Q: What is the target, and where does the binder sit on it?

A: The target is an Fe-S cluster assembly protein from Enterobacterales, or possibly one domain of it. The site combines a loop near its N-terminus, a largely hydrophobic helical patch, and nearby strands and loops. The binder is an 80-residue minibinder with three helices.

Q: Here is the target sequence: MKNDITKNIHYISTKHVSWNGLTLTDAAAQQILHLKNKDPNILGLKVTIKKSGCAGFTYLMDKVISLDDNILMYEHNGAKLFVPLYAMPFIDGTELDYVREGLNHMFKFNNPQAQHSCGCGESFSI

And here is the starting binder: SGAQERRFRRITPAFQRDFRVLMSRGIRRMMAEIPASESEGADMRRLQRLFERVYRRLMRKYFGGDAEEFKAHLRFFDAQ

Folding the sequences together gives this model.
Amino acid sequence: MKNDITKNIHYISTKHVSWNGLTLTDAAAQQILHLKNKDPNILGLKVTIKKSGCAGFTYLMDKVISLDDNILMYEHNGAKLFVPLYAMPFIDGTELDYVREGLNHMFKFNNPQAQHSCGCGESFSI
Amino acid sequence: SGAQERRFRRITPAFQRDFRVLMSRGIRRMMAEIPASESEGADMRRLQRLFERVYRRLMRKYFGGDAEEFKAHLRFFDAQ
Repeated sequence: MKNDITKNIHYISTKHVSWNGLTLTDAAAQQILHLKNKDPNILGLKVTIKKSGCAGFTYLMDKVISLDDNILMYEHNGAKLFVPLYAMPFIDGTELDYVREGLNHMFKFNNPQAQHSCGCGESFSI
Repeated sequence: SGAQERRFRRITPAFQRDFRVLMSRGIRRMMAEIPASESEGADMRRLQRLFERVYRRLMRKYFGGDAEEFKAHLRFFDAQ
């Protein structure tokens, strides 16, 4: 009997797909590790998108406790960043930073595919 | 085998490019079709079906539909 490899969709290697990938600055990595230190159940952060109106997108960030299928992982200094595959065509190549904006700190998305984005990277269009 | 590895090395760049192009095109179409209120988490069944279609297409294109040779190519990637 031959296994039908097409039914094993969750077997994905980043080497099969030539994504550029996402990167983390040292500051973003330190903040992710800080969150993990405060809650050991956290594996890392997930970045994804949702549609915002007809032509734009909003970045979403969530803490990751357990992994879902079809998710990619990027790592810097032990900090883990997870991206669901459906988001990759829109955010591949993004650098995640953690910056001071006035009295607050926030994650900033430096997405080379974005044609219009706010300075904090909360929303963008392609 | 050495011959098989040489064939895999020749195929790999085009395979990777085709995979990315087909997946990106399919995902962009999928995202255009679903409502904004549901775009987080995108329909996993649609994504799985897209993967299956793309894998079958690439298996046919590069390996004549030979599932065992296709799996060998995937293992070649993973072994680096």

How should I read the comparisons?

A: Each round makes one or more substitutions in the template, meaning the best binder so far, and is judged against it. All structures and binding effects here are computed predictions, not measurements.

Q: The first round is R20L+I34D+D78F. How does it fare?

A: It ranks lower. In the template, Arg20 rests against target Trp19, the Ile34 backbone hydrogen-bonds to target Lys51, and Asp78 hydrogen-bonds to target Tyr11. Phenylalanine's side chain cannot supply that last bond, but the variant has no reliable placement on the target, and no single substitution can be blamed.

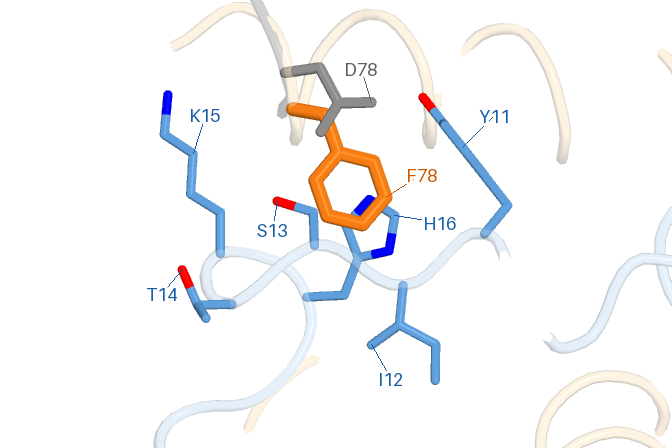
D78F near target Tyr11 and His16, with the variant laid onto the template's pose, the old side chain gray, the new one orange and target residues blue. The close-ups each come from a single predicted structure, whose polar contacts are dashed; a bond that most other predictions lack is treated as absent in the text.

Q: What about A67K?

A: Computed binding is about unchanged. Neither alanine nor lysine at this helix 3 position keeps steady contact with the target. Elsewhere, binder Arg20 picks up target Val17 and binder Tyr55 picks up target Ile5, with no evident benefit.

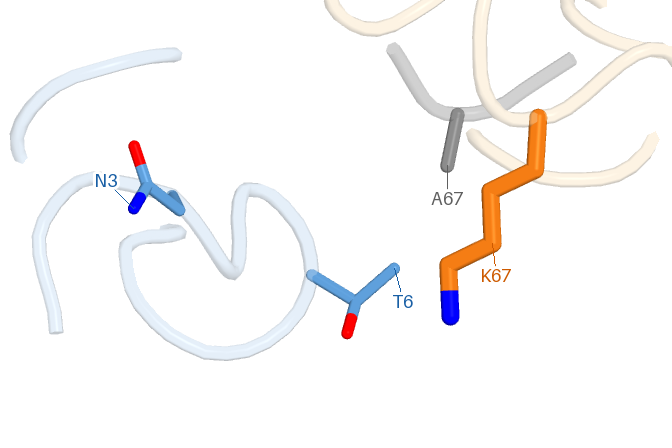
A67K, shown with target Asn3 and Thr6.

Q: And S39D+G41E+F51Q?

A: That combination is expected to hurt. Ser39, in the binder's loop after helix 1, hydrogen-bonds to the backbone of target Lys51, while Gly41 grazes target Tyr86. Phe51, on helix 2, lies against target Ile9 and Leu85. Extra negative charge may disturb the loop, but the variant's position is too uncertain to tell.

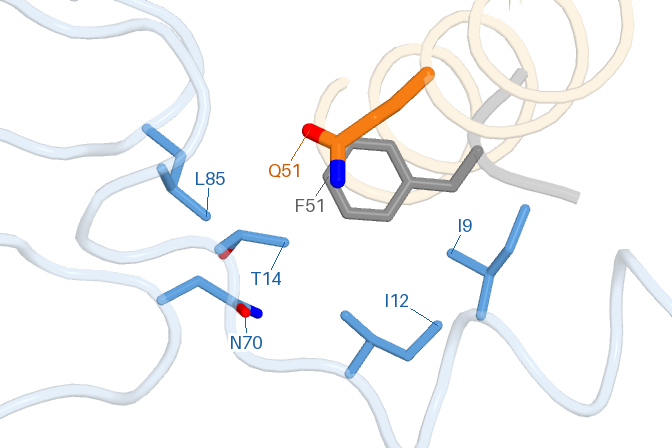
F51Q among target Ile9, Ile12, Asn70 and Leu85.

Q: What happens with R28M+L74F+D78I?

A: Computed binding goes down, and no trustworthy bound arrangement emerges. The template's Arg28 hydrogen-bonds to the backbone of target Pro89 and leans on target Phe90, while its Leu74 only brushes target Tyr11 and His16. Losing the hydrogen-bonding side chains of binder Arg28 and Asp78 is a plausible cost, though neither is tested alone.

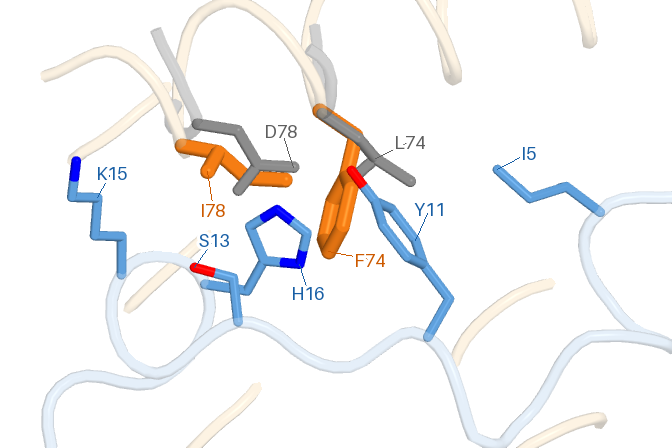
L74F+D78I laid onto the template's pose, near target Tyr11, Lys15 and His16.

Q: What does F15S do?

A: It is predicted to diminish binding. Phe15, on binder helix 1, has no lasting target contact, and the serine variant cannot be placed with confidence, so contacts do not explain this. Perhaps the ring supports the binder's own fold.

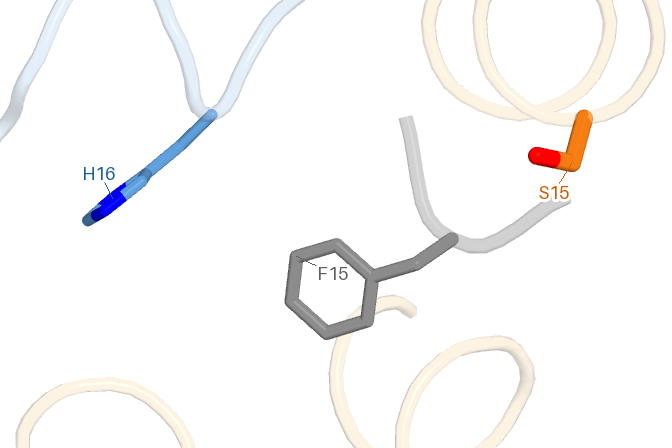
F15S laid onto the template's pose, with target His16.

Q: How does E40I compare?

A: It ranks lower. Glu40, in the binder's loop, touches target Leu60 and sits near the like-charged target Asp62. Isoleucine would remove that repulsion, yet the variant finds no convincing position. The loop may need a polar residue here, or may tolerate a beta-branched one poorly.

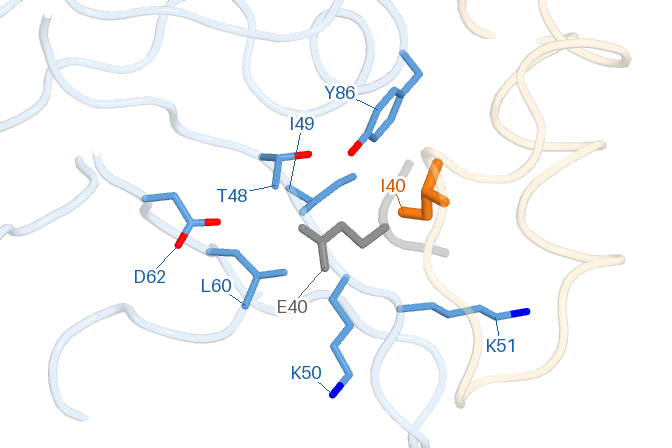
E40I with target Lys50, Leu60, Asp62 and Tyr86.

Q: Next is M31V+R56L+L74D. What is the result?

A: This variant is predicted to bind more weakly. Binder Met31 contacts target Phe90 and makes a backbone hydrogen bond to target Lys51, whereas binder Arg56 has no steady partner. Valine shortens the reach at position 31, and aspartate puts a charge at 74. Both suit helices less well than the residues they replace, but without a dependable model of the complex the cause stays open.

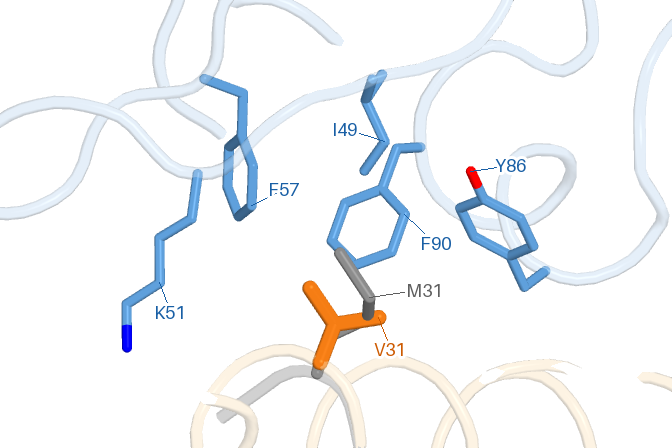
M31V beside target Lys51, Tyr86 and Phe90.

Q: What about F19A?

A: It is predicted to boost binding, and it replaces the starting design as the template. Alanine on helix 1 still touches target Val17, as phenylalanine does. Meanwhile binder Gln16 gains a backbone hydrogen bond to target Ser18, and binder Arg20 reaches target Val17. Removing the bulky ring probably lets the helix settle against the target loop.

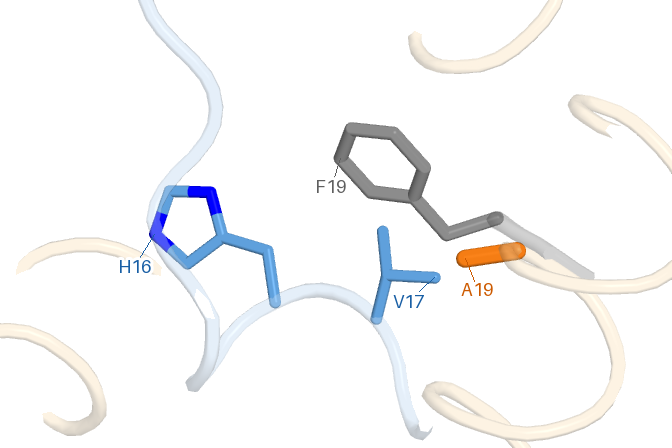
F19A next to target His16 and Val17.

Q: On that template, how does A19M+S24N+F51L do?

A: It ranks about level, so none of it is carried forward. Binder Met19 keeps the contact with target Val17, Asn24 stays on target Pro89 while adding a hydrogen bond to target Trp19, and position 51 trades target Ile9 and Leu85 for Ile12. These changes may each be neutral, or they may offset one another.

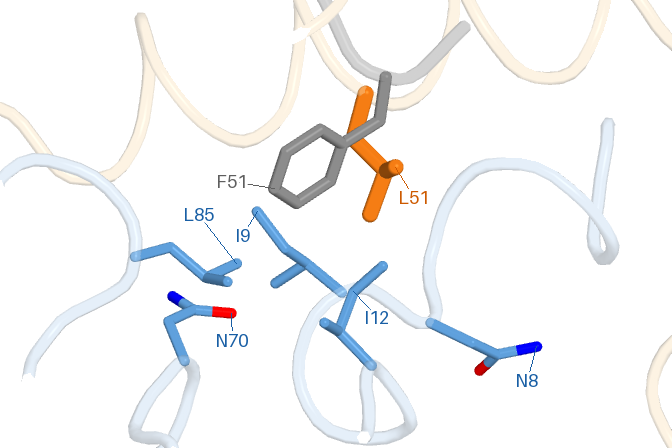
F51L with target Ile9, Ile12 and Leu85.

Q: And K71R?

A: Predicted binding holds steady. Lysine on binder helix 3 already forms a salt bridge with target Asp4. Arginine keeps it and adds some packing, so either positive side chain seems to serve.

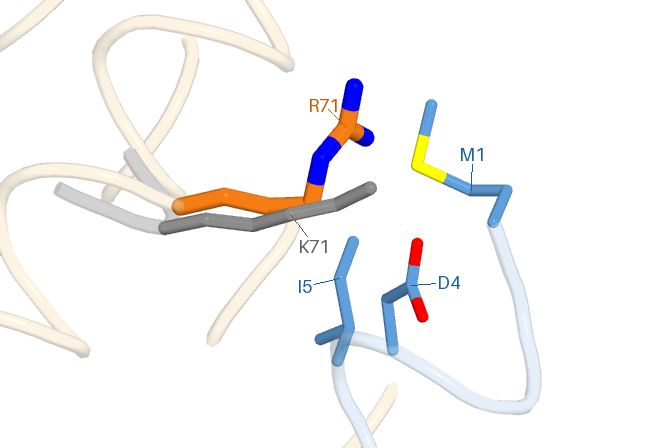
K71R near target Met1, Asp4 and Ile5.

Q: What comes of F15L?

A: It is expected to hurt. Leucine sits against target His16, which phenylalanine only skims, but binder Gln16 loses its backbone hydrogen bond to target Ser18. Since serine also ranks lower here, the aromatic ring may help hold helix 1 in a useful position.

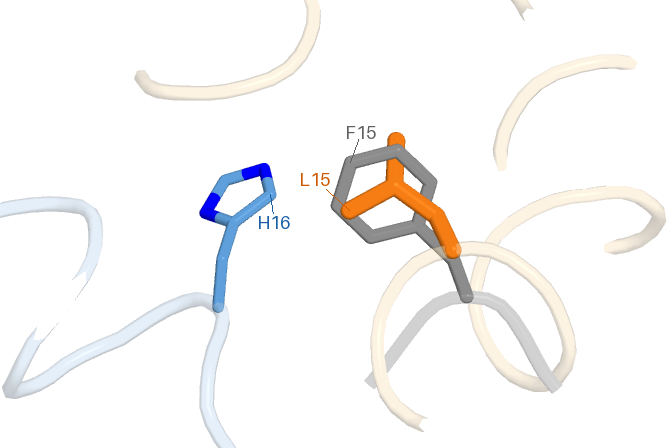
F15L beside target His16.

Q: How does R20M+Y55V+A79L turn out?

A: Computed binding goes down. Binder Arg20 lies along target Val17 and Trp19 and hydrogen-bonds to target Ser18; methionine keeps only the Val17 contact. Binder Gln16 also loses its bond to that serine. Val55 hardly reaches target Ile9 and Ile12, which the tyrosine packs against, and position 79 has no steady contact either way. The lost polar bonds are a likely cause, though not an isolated one.

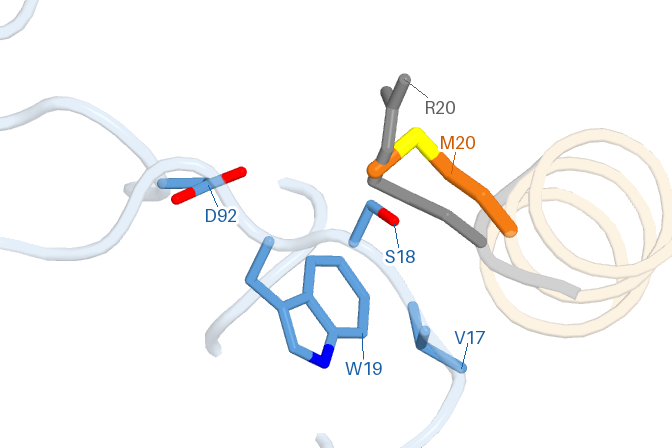
R20M with target Val17, Ser18 and Trp19.

Q: What does M44E do?

A: The ranking stays much the same. Methionine on helix 2 makes only glancing contact with target His10 and Asn70, while glutamate hydrogen-bonds to that asparagine. However, binder Arg28 loses a hydrogen bond to target Gln113, which may cancel the gain.

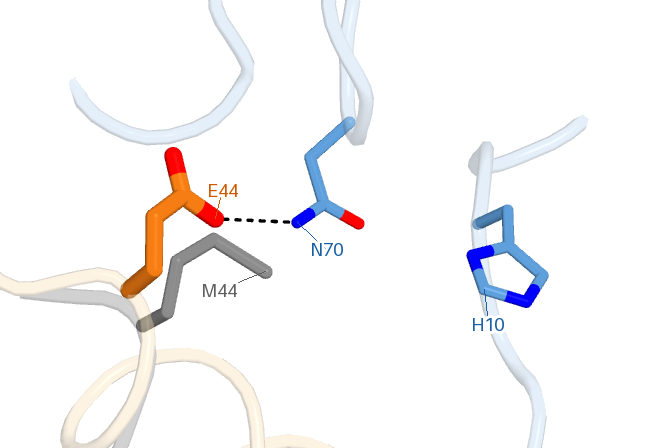
M44E near target His10 and Asn70.

Q: And Y55S?

A: It ranks far higher and joins F19A in the template. Tyrosine on helix 2 presses against target Ile9 and Ile12. Serine instead meets target Tyr11 and hydrogen-bonds to the backbone of target Ile12. Binder Phe15 now reaches target Ile12 too, and binder Met31 reaches target Tyr86, although some hydrogen bonding to target Ser18 is lost. A small hydroxyl-bearing side chain seems to make room for the target loop while giving its backbone a partner.

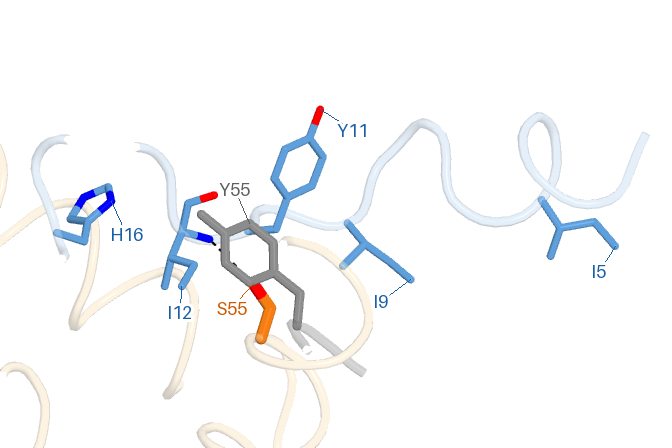
Y55S among target Ile9, Tyr11 and Ile12.

Q: What is the effect of D43I?

A: Little change in binding is predicted. Isoleucine in the binder's loop contacts target Tyr86, where aspartate has no steady partner. Binder Glu40 gains a salt bridge with target Lys46 but leaves target Leu60, and binder Ser39 lets go of target Lys51. The loop appears to exchange one set of contacts for another.

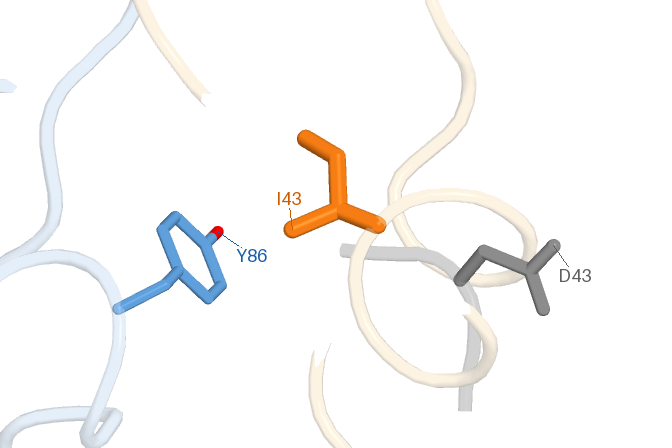
D43I beside target Tyr86.

Q: How about F51Q by itself?

A: It ranks about even with the template and is not kept. Binder Phe51 now covers target Ile12, Ser13, Thr14 and Leu85. Glutamine instead touches target Tyr11 and hydrogen-bonds to target Asn70 and the backbone of target Ile12. Polar bonds apparently compensate for the lost packing.

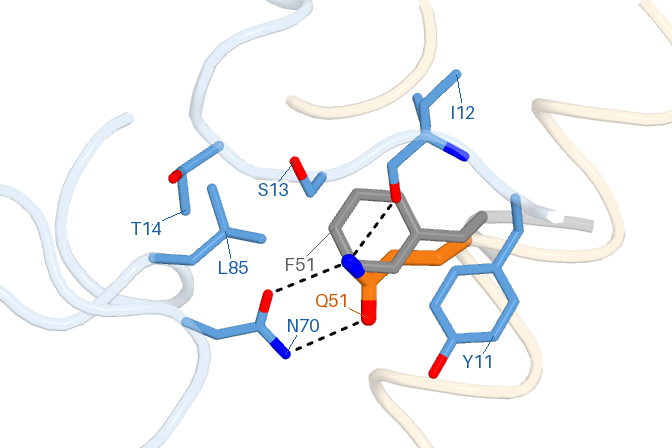
F51Q with target Tyr11, Ile12, Asn70 and Leu85.

Q: What happens with G41F+F51I+V54M?

A: The variant is predicted to bind more weakly. Binder Phe41 finds no stable partner, Ile51 retains only target Leu85, and Met54 scarcely meets target Ile12, against which valine sits well. Unlike glutamine, isoleucine offers no side-chain hydrogen bonds in return for lost packing. A looser hold on the target loop may be responsible, but the substitutions cannot be separated.

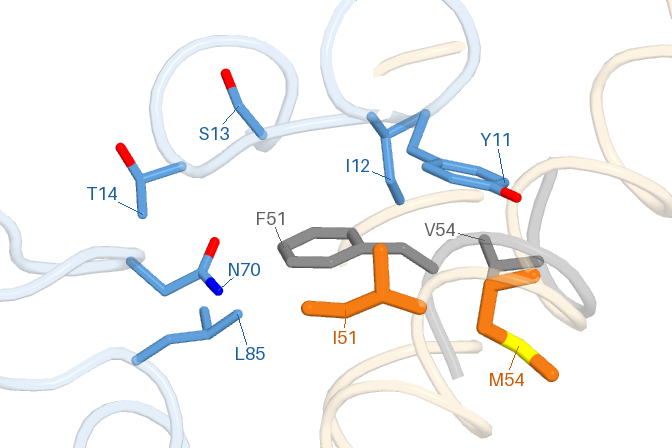
F51I+V54M near target Ile12, Thr14 and Leu85.

Q: And Q48R+F51Q+F77Q?

A: Computed binding goes up, and all three are kept. Binder Arg48 rests on target Tyr11, which glutamine only grazes. Binder Gln51 again hydrogen-bonds to target Asn70 and the target Ile12 backbone, and Gln77 preserves phenylalanine's contact with target His16. Binder Gln16 also regains backbone bonding to target Ser18, while binder Asp78 loses a salt bridge with target Lys15. F51Q alone is neutral, so the gain presumably involves one or both of the others, possibly in concert with it.

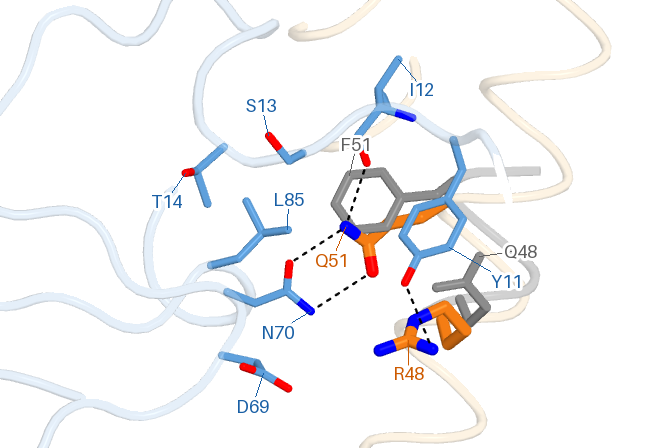
Q48R+F51Q with target Tyr11, Ile12, Asn70 and Leu85.

Q: Which design is best overall?

A: The one carrying F19A+Q48R+F51Q+Y55S+F77Q. It ranks far higher than the start, and its interface is modeled with confidence.

Its sequence is: SGAQERRFRRITPAFQRDARVLMSRGIRRMMAEIPASESEGADMRRLRRLQERVSRRLMRKYFGGDAEEFKAHLRFQDAQ

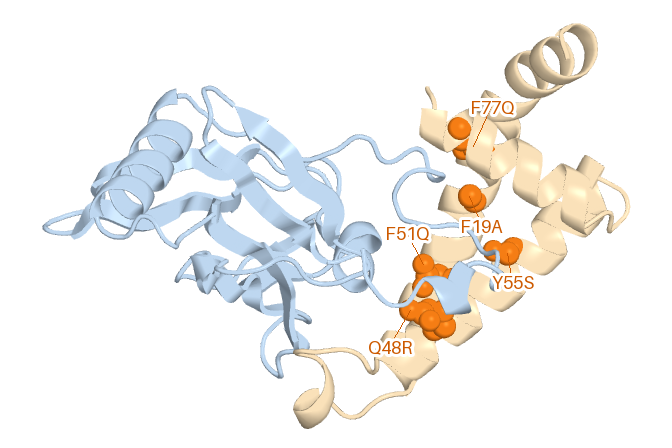
The whole final complex, with the target pale blue, the binder pale orange and side chains that differ from the start as orange spheres.

Q: So what does this target want from a binder?

A: The predictions favor a close, partly polar fit along the target loop from Tyr11 to Trp19. The clearest preferences are small side chains: serine at binder position 55, bonding to the target Ile12 backbone, and alanine over phenylalanine at binder position 19, against target Val17. Binder Arg48, Gln51 and Gln77 are favored as a set.

On the target's helical patch, the models place hydrophobic binder residues Met23, Ile27 and Met31. Binder Arg20 and Arg28 combine packing with hydrogen bonds to the target backbone, and the binder's loop holds target Lys51 through Ile34 and Ser39. None of these positions is tested alone.

The predictions argue for keeping binder Phe15 and Glu40, and against crowding the target loop with aromatic rings at binder positions 19 and 55. More tentatively, they disfavor hydrophobic replacements for binder Arg20, Arg28 and Asp78. An added contact at the edge of the site is not, by itself, expected to help.